# Minibinder mutations at the interface with an alpha/beta hydrolase-fold protein

The target is an alpha/beta hydrolase-fold protein from Micrococcales.

Target sequence: MTALMSITSPTWPAPDSPSRRPLLLLLHGYGADERDLAGLAPLLPIGVPWASVRAPLEMGFGGAAWFPLSPPTLDYSADAVRAATGDLWRWIDDHAPADAPLVPIGFSQGGLMALELLRTLPERIVGTVVLSGFVADVPDADDARLAEARPRVLWVRGDADAVIPPAQVARMERWLPMHASPSMRVHPGLGHGTDERVMADVVEFLEEIGVGTGA

Starting binder: GAEEMAEHIALILADGNFSEEQLVGKMERAYEHNPDFARLLMKFLAERKPELKPAFEEFLASV

This is the structural model for those sequences.
Amino acid sequence: MTALMSITSPTWPAPDSPSRRPLLLLLHGYGADERDLAGLAPLLPIGVPWASVRAPLEMGFGGAAWFPLSPPTLDYSADAVRAATGDLWRWIDDHAPADAPLVPIGFSQGGLMALELLRTLPERIVGTVVLSGFVADVPDADDARLAEARPRVLWVRGDADAVIPPAQVARMERWLPMHASPSMRVHPGLGHGTDERVMADVVEFLEEIGVGTGA
Amino acid sequence: GAEEMAEHIALILADGNFSEEQLVGKMERAYEHNPDFARLLMKFLAERKPELKPAFEEFLASV
Repeated sequence: MTALMSITSPTWPAPDSPSRRPLLLLLHGYGADERDLAGLAPLLPIGVPWASVRAPLEMGFGGAAWFPLSPPTLDYSADAVRAATGDLWRWIDDHAPADAPLVPIGFSQGGLMALELLRTLPERIVGTVVLSGFVADVPDADDARLAEARPRVLWVRGDADAVIPPAQVARMERWLPMHASPSMRVHPGLGHGTDERVMADVVEFLEEIGVGTGA
Repeated sequence: GAEEMAEHIALILADGNFSEEQLVGKMERAYEHNPDFARLLMKFLAERKPELKPAFEEFLASV
């Protein structure tokens, strides 16, 4: 278990607070860091608490990763995914109020991590946002629970994304309708990244699940 | 290896919605931590986005 680094919004509650406000968890992609998605925070609903968590694996150039990937197929170890998920849950247990619902928002490899939070403890998750991400090919008993609960998931990607292999896109297209109540968006001309259209989708989804509309 | 990894990361960065300033800043940070790997990143990134090459050359001349 590795203690994760993070940055938090000024509105982030103390971990022993009785707060039940939904909390956004920003989960960066492979080789990036905790500042990448935090840079999009001005586009998120005003006043909604967020945290950007740095992945556990230092890559030696200032970037971080949740788990090793093998290009171009993006192969990974199930054990490495489980270890990263455990580290992330430890961060949550140490830094977030126990009763606050979570909305993980993950980009690329961080999108896989967002789904792993949903797959391992769906009771803590009120919505999940996957930006140019994919789903782990790891057997999990919680997938049967997800098929019954059908939690809300937003999946956004670009049709010009050259990083996520077609096989991983196909897996998401099969997995999400079976295990979630998904909103799926494909943006023409967008590569492996985020833009104003992607962020508009995120804000709309947060409003639909009741996050960010509370004055 | 390092070369294959640098090429993969450069693909991710080039295909993203990052400004020239953001990409140069990332390379400067990468250089601070691992100069050899940062040079590989700049090489592959400039191959995909040739407009970055002058900024990378200016940075490398300054270190």

All structures and outcomes here are computed predictions, and none has been tested by experiment.

## Helices 1 and 2 and the loop between them

With tryptophan in place of Asp15 in the binder's helix 1 and leucine in place of Arg29 in helix 2, the predicted complex seems more loosely bound than the starting one. Both mutations trade a charge for a hydrophobic side chain. Neither design can be placed reliably on the target, so contacts cannot explain the difference. The starting binder remains the running best.

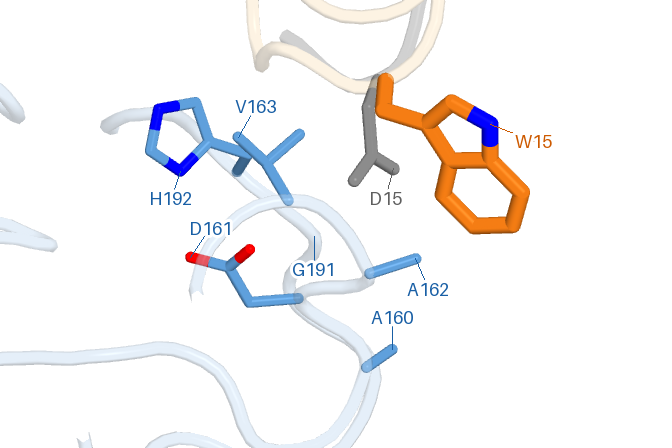
Tryptophan in place of Asp15 near target Asp161, Ala162 and His192, with the old side chain gray, the new one orange and target residues blue. These views use one predicted model apiece and draw its polar contacts as dashes; the text counts only contacts that most of the models share.

For tyrosine in place of the binder's loop residue Asn17, together with methionine in place of Ala30 in helix 2, predicted binding to the target is lower. The two larger side chains leave the binder's position as uncertain as before, and their effects cannot be separated. Neither is kept.

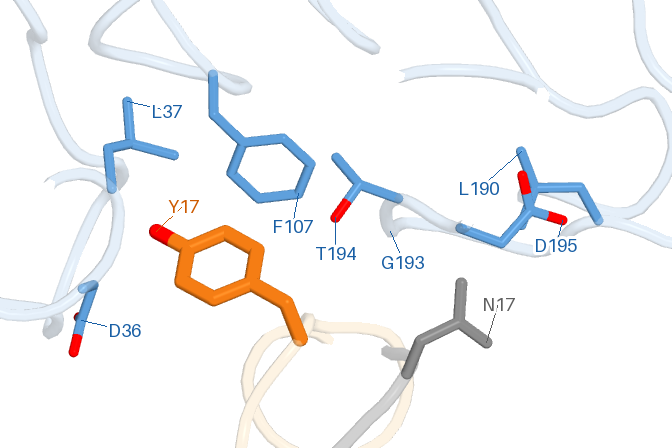
Tyrosine in place of Asn17, with target Asp36, Gly193, Thr194 and Asp195.

For binding to the target, phenylalanine in place of His8 in helix 1, paired with leucine in place of Ala30, is predicted to be beneficial. The binder now has a defined position: its Phe8 lies against target Tyr30, Pro71 and Leu74, and its Leu30 meets target Gly60. A nonpolar ring plausibly suits that cluster of aromatic and aliphatic side chains better than the more polar histidine, although the gain belongs to the two mutations jointly. This mutant becomes the running best.

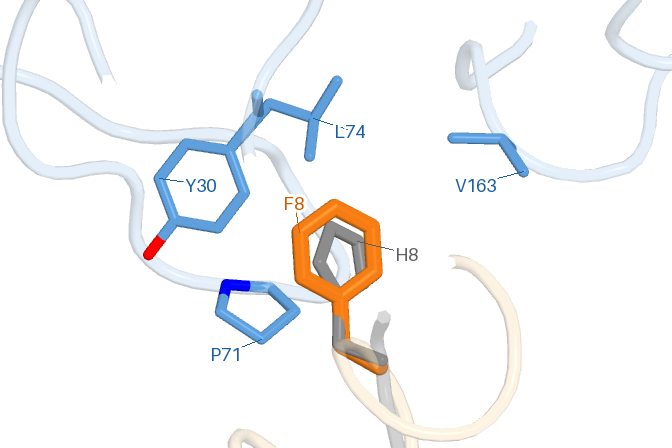
Phenylalanine in place of His8, with target Tyr30, Pro71, Leu74 and Val163.

In this binder, tyrosine in place of the loop residue Phe18 boosts predicted binding. Phe18 has no consistent partner on the target, whereas Tyr18 grazes target Gly31, Ala32 and Asp36. The mutation keeps the ring and adds only a hydroxyl, which may suit the polar surroundings of the aspartate, though the contact is light at this stage. Tyr18 joins Phe8 and Leu30 in the running best.

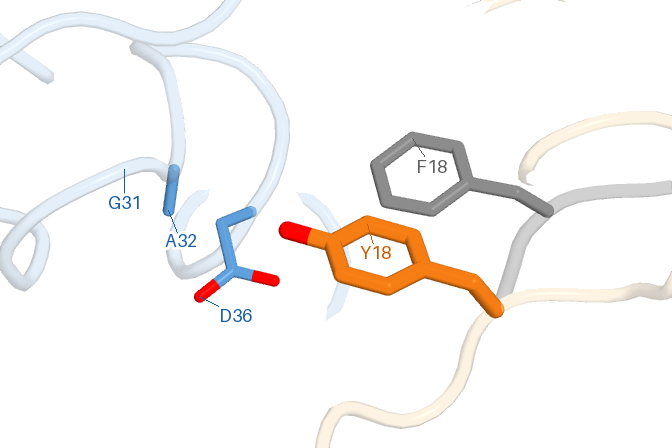
Tyrosine in place of Phe18, with target Gly31, Ala32 and Asp36.

## Helix 2 and the binder's C-terminus

With glutamine in place of the binder's Arg29, the modelled complex seems more loosely bound. Arginine rests against target Phe61 and Gly62, while the shorter glutamine only brushes them, and binder Leu30 also loses its contact with target Gly60. Arginine's long side chain may matter here as a packing surface, quite apart from its charge. The running best keeps Arg29.

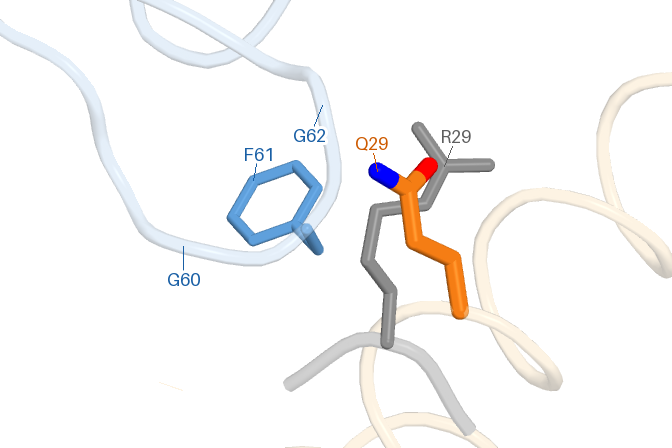
Glutamine in place of Arg29, with target Gly60, Phe61 and Gly62.

For leucine in place of Lys26 in helix 2, computed binding is far lower. In the running best, the lysine lies against target Phe61, but the mutant has no reliable placement at all. Leucine might look a natural partner for a phenyl ring, yet the result suggests that this position needs the reach, flexibility or positive charge of lysine. The mutation is dropped.

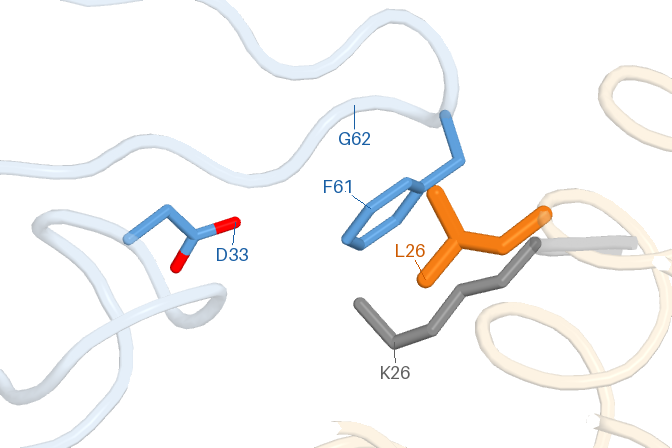
Leucine in place of Lys26, with target Asp33, Phe61 and Gly62.

For predicted binding, asparagine in place of the binder's Arg29 is strongly detrimental. The arginine's packing against target Phe61 and Gly62 gives way to a complex with no dependable arrangement. Asparagine is one methylene shorter than glutamine and fares worse, which fits a need for length at this position, although both mutations also remove a charge. Arg29 stays.

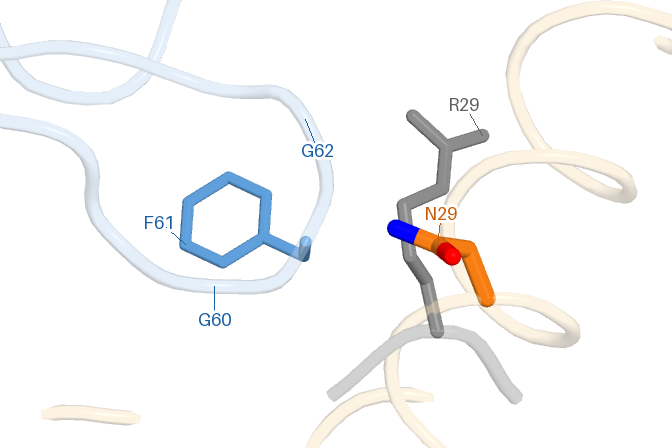
Asparagine in place of Arg29, with target Gly60, Phe61 and Gly62.

In this binder, leucine in place of the C-terminal Val63 does not appreciably alter predicted binding. Neither side chain makes a lasting contact with the target, so a conservative change here has little to act on. The running best retains valine.

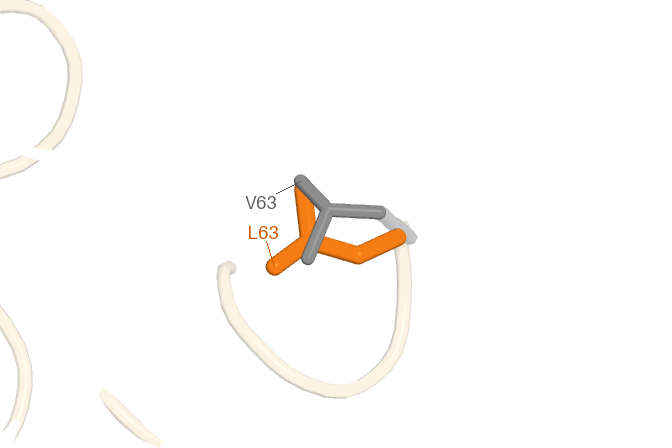
Leucine in place of Val63, with no target residue near enough to be drawn.

With leucine in place of His33 in helix 2, the predicted complex seems more loosely bound. Histidine skims target Gly60, and leucine makes similarly faint contact with target Phe61 and Gly62. The cost probably arises elsewhere, since binder Ile9 comes away from target Met59 and binder Arg29 from target Phe61 and Gly62. His33 is retained.

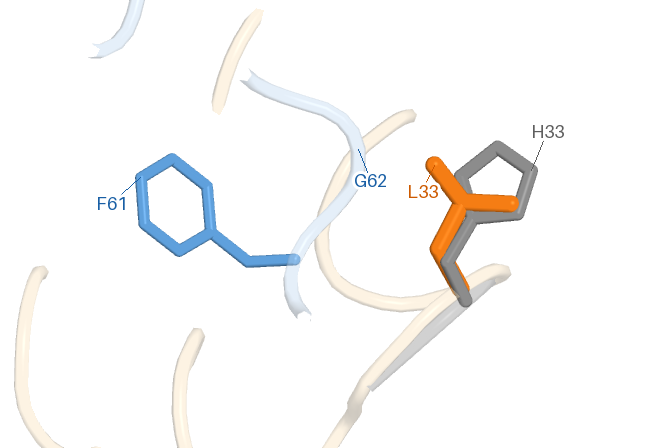
Leucine in place of His33 beside target Phe61 and Gly62, with the old binder superimposed on the new pose.

## The target-facing side of helix 1

For tryptophan in place of Ile12 in helix 1, combined with threonine in place of His33 in helix 2, expected binding is much lower. In the running best, Ile12 sits against target Tyr30 and His33 lightly touches target Gly60, while the mutant cannot be positioned with confidence. The indole may be too bulky for the space that isoleucine fills, but the change at position 33 could also be responsible. Both mutations are discarded.

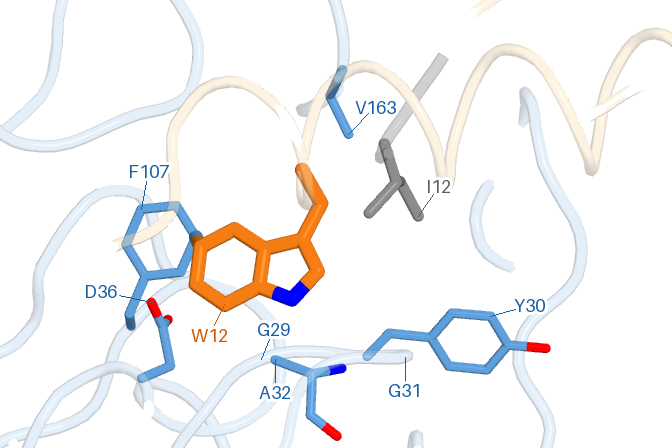
Tryptophan in place of Ile12, with target Tyr30, Gly31, Asp36 and Val163.

For binding to the target, proline in place of the binder's Leu11 is predicted to be highly detrimental. Leucine contacts target Val163, whereas proline finds no regular partner, and the binder shifts. Its Asn17 gains backbone and side-chain hydrogen bonds to target Asp36 and a contact with target Leu40, but its Ile9 leaves target Met59, and its Lys26 and Arg29 leave target Phe61. Proline lacks the amide hydrogen needed within a helix, so it probably distorts helix 1 as well as removing a hydrophobic contact. Leu11 stays.

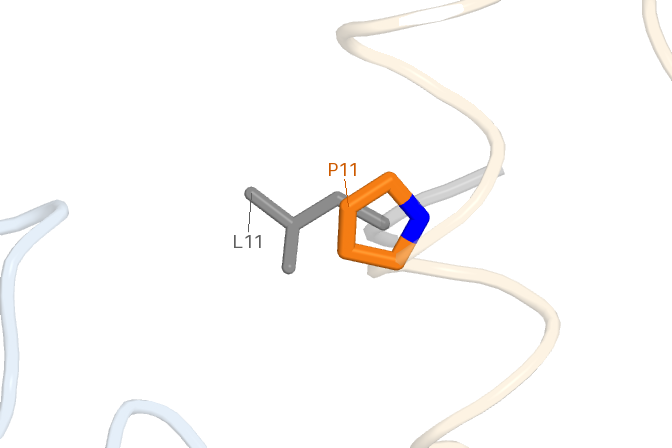
Proline in place of Leu11, with the old binder laid over the new pose and no target residue close enough to show.

In this binder, histidine in place of Leu13 sharply reduces predicted binding. Leucine lies against target Phe61, and with histidine the binder has no well-defined position. A polar imidazole is likely a poor substitute for an aliphatic side chain beside that ring, and it might also disturb the binder's own helix packing. The running best is unchanged.

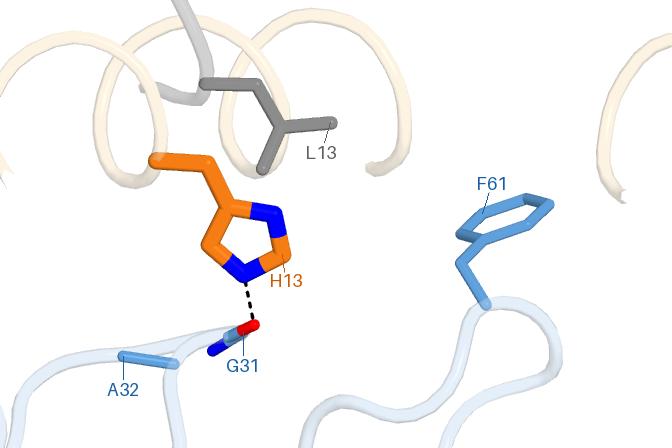
Histidine in place of Leu13, with target Gly31, Ala32 and Phe61.

With lysine in place of Leu11 and glycine in place of Asp15, both in helix 1, the computed complex seems more loosely bound. Lys11 still lies against target Val163, presumably through its methylene groups. Asp15 lightly touches target His192, and Gly15 grazes that residue along with target Gly193 and Thr194. Binder Asn17 again gains hydrogen bonds to target Asp36 and contact with target Leu40, while binder Lys26 loses target Phe61 and binder Arg29 loses both Phe61 and Gly62. As in the proline mutant, the gains at the loop apparently fail to make up for lost helix 2 packing. Neither mutation can be blamed alone, and neither is kept.

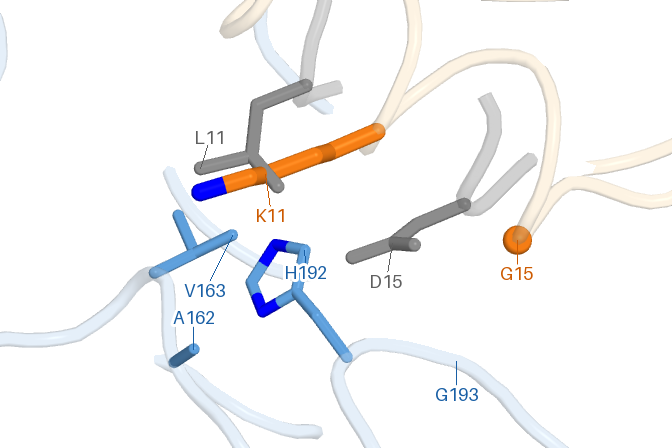
Lysine in place of Leu11 and glycine in place of Asp15, with target Ala162, Val163, His192 and Gly193.

For leucine in place of the binder's Phe8, predicted binding is far lower. The phenyl ring spans target Tyr30, Pro71, Leu74 and Val163, and without it the binder's placement becomes uncertain. This mutant isolates position 8 and suggests that hydrophobicity alone is insufficient: the patch seems to need the breadth and flat face of a nonpolar ring. Phe8 remains in the running best.

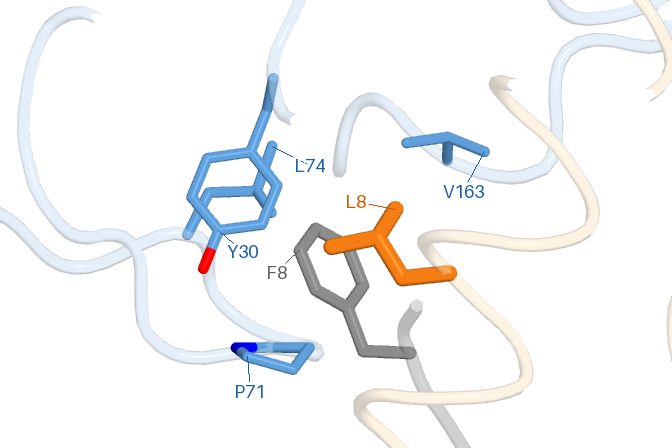
Leucine in place of Phe8, with target Tyr30, Pro71, Leu74 and Val163.

For modelled binding, leucine in place of the binder's Ile9 is roughly neutral. Isoleucine contacts target Met59 and Phe61, while leucine contacts target Tyr30 and Phe61 in a shifted complex. Binder Ile12 moves from target Tyr30 to Val163, and binder Asp15 gains a hydrogen bond to the backbone of target Ala162 but approaches the like charge of target Asp161. Binder Met5 and Phe8 lose target Pro71 and Val163, respectively. The gains and losses appear to cancel, and the running best keeps Ile9.

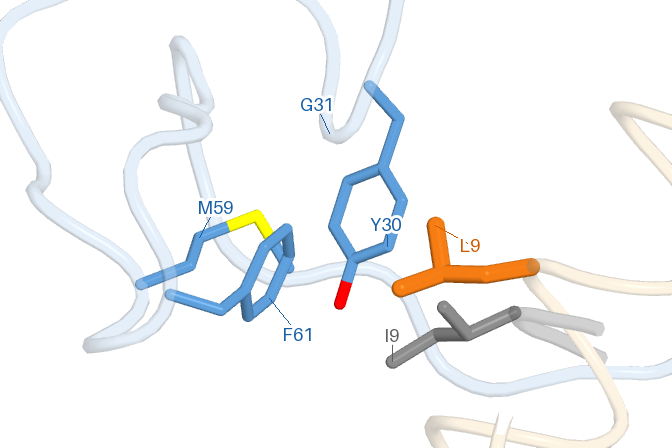
Leucine in place of Ile9, with target Tyr30, Gly31, Met59 and Phe61.

## Helix 2 beside the target's Phe61 loop

In this binder, threonine in place of Leu30 greatly boosts predicted binding. Leucine lies against target Gly60 and Phe61, whereas threonine contacts only Phe61, and the binder shifts. Its Met5 moves from target Pro71 to Met59, its Ile9 moves from target Met59 to Tyr30, and its Ile12 picks up target Val163 as its Phe8 lets go of that residue. The smaller, more polar side chain may allow both helices to settle better around the target loop, though the local contact alone does not explain so large a gain. This mutant becomes the running best.

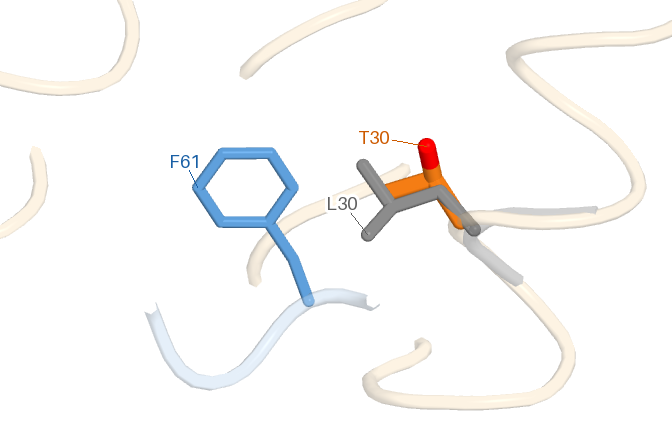
Threonine in place of Leu30 beside target Phe61, with the old binder overlaid on the new pose.

## The interface as a whole

The best design overall is the Thr30 mutant: GAEEMAEFIALILADGNYSEEQLVGKMERTYEHNPDFARLLMKFLAERKPELKPAFEEFLASV

Relative to the starting binder, it carries phenylalanine in place of His8, tyrosine in place of Phe18 and threonine in place of Ala30. It is predicted to bind far better than the start, with a confidently modelled interface.

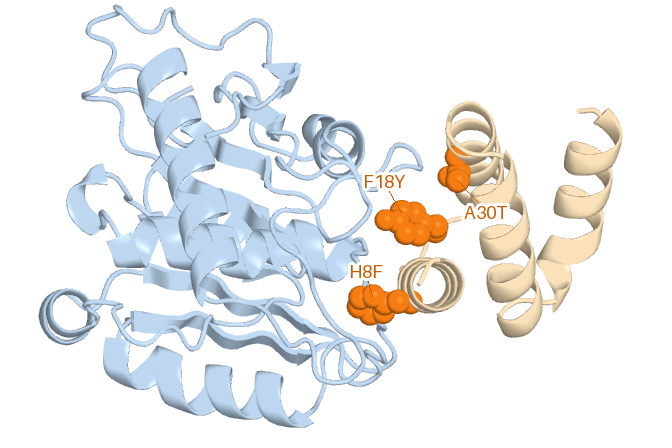
The whole final complex, with the target pale blue, the binder pale orange and the side chains that differ from the start shown as orange spheres.

The predictions favor a binder that presents a hydrophobic helix face to the target's loops. Position 8 calls for an aromatic side chain, with phenylalanine covering target Tyr30, Leu69, Pro71 and Leu74 in the final complex. Around it, binder Met5 meets target Met59, binder Ile9 meets target Tyr30 and Phe61, and binder Leu11 and Ile12 share target Val163. Position 9 accepts leucine about as well as isoleucine.

Target Phe61 is the other center of packing, also contacted by binder Thr30, His33, Asn34 and Phe37, with Asn34 hydrogen bonding to the backbone of target Gly60. Here the predictions favor threonine over the larger leucine at position 30, and long, positively charged side chains at positions 26 and 29. Those two positions were tested before the final shift, after which binder Arg29 sits near the like charge of target Arg35, so its advantage may not carry over.

Polar groups complete the modelled interface. Target Asp36 forms a salt bridge with binder Lys26 and a hydrogen bond with binder Tyr18, consistent with the preference for tyrosine over phenylalanine. Binder Asp15 hydrogen bonds to the backbone of target Ala162 and His192 despite the nearby negative charge of target Asp161, and binder Asn17 bonds to the backbone of target Thr194.

The predictions argue against proline within helix 1, leucine at binder position 8, 26 or 33, histidine at position 13 and shorter amide side chains at position 29. They favor keeping the aromatic anchor and the packing around target Phe61 intact, with polar partners facing target Asp36, over simply making the binder more hydrophobic.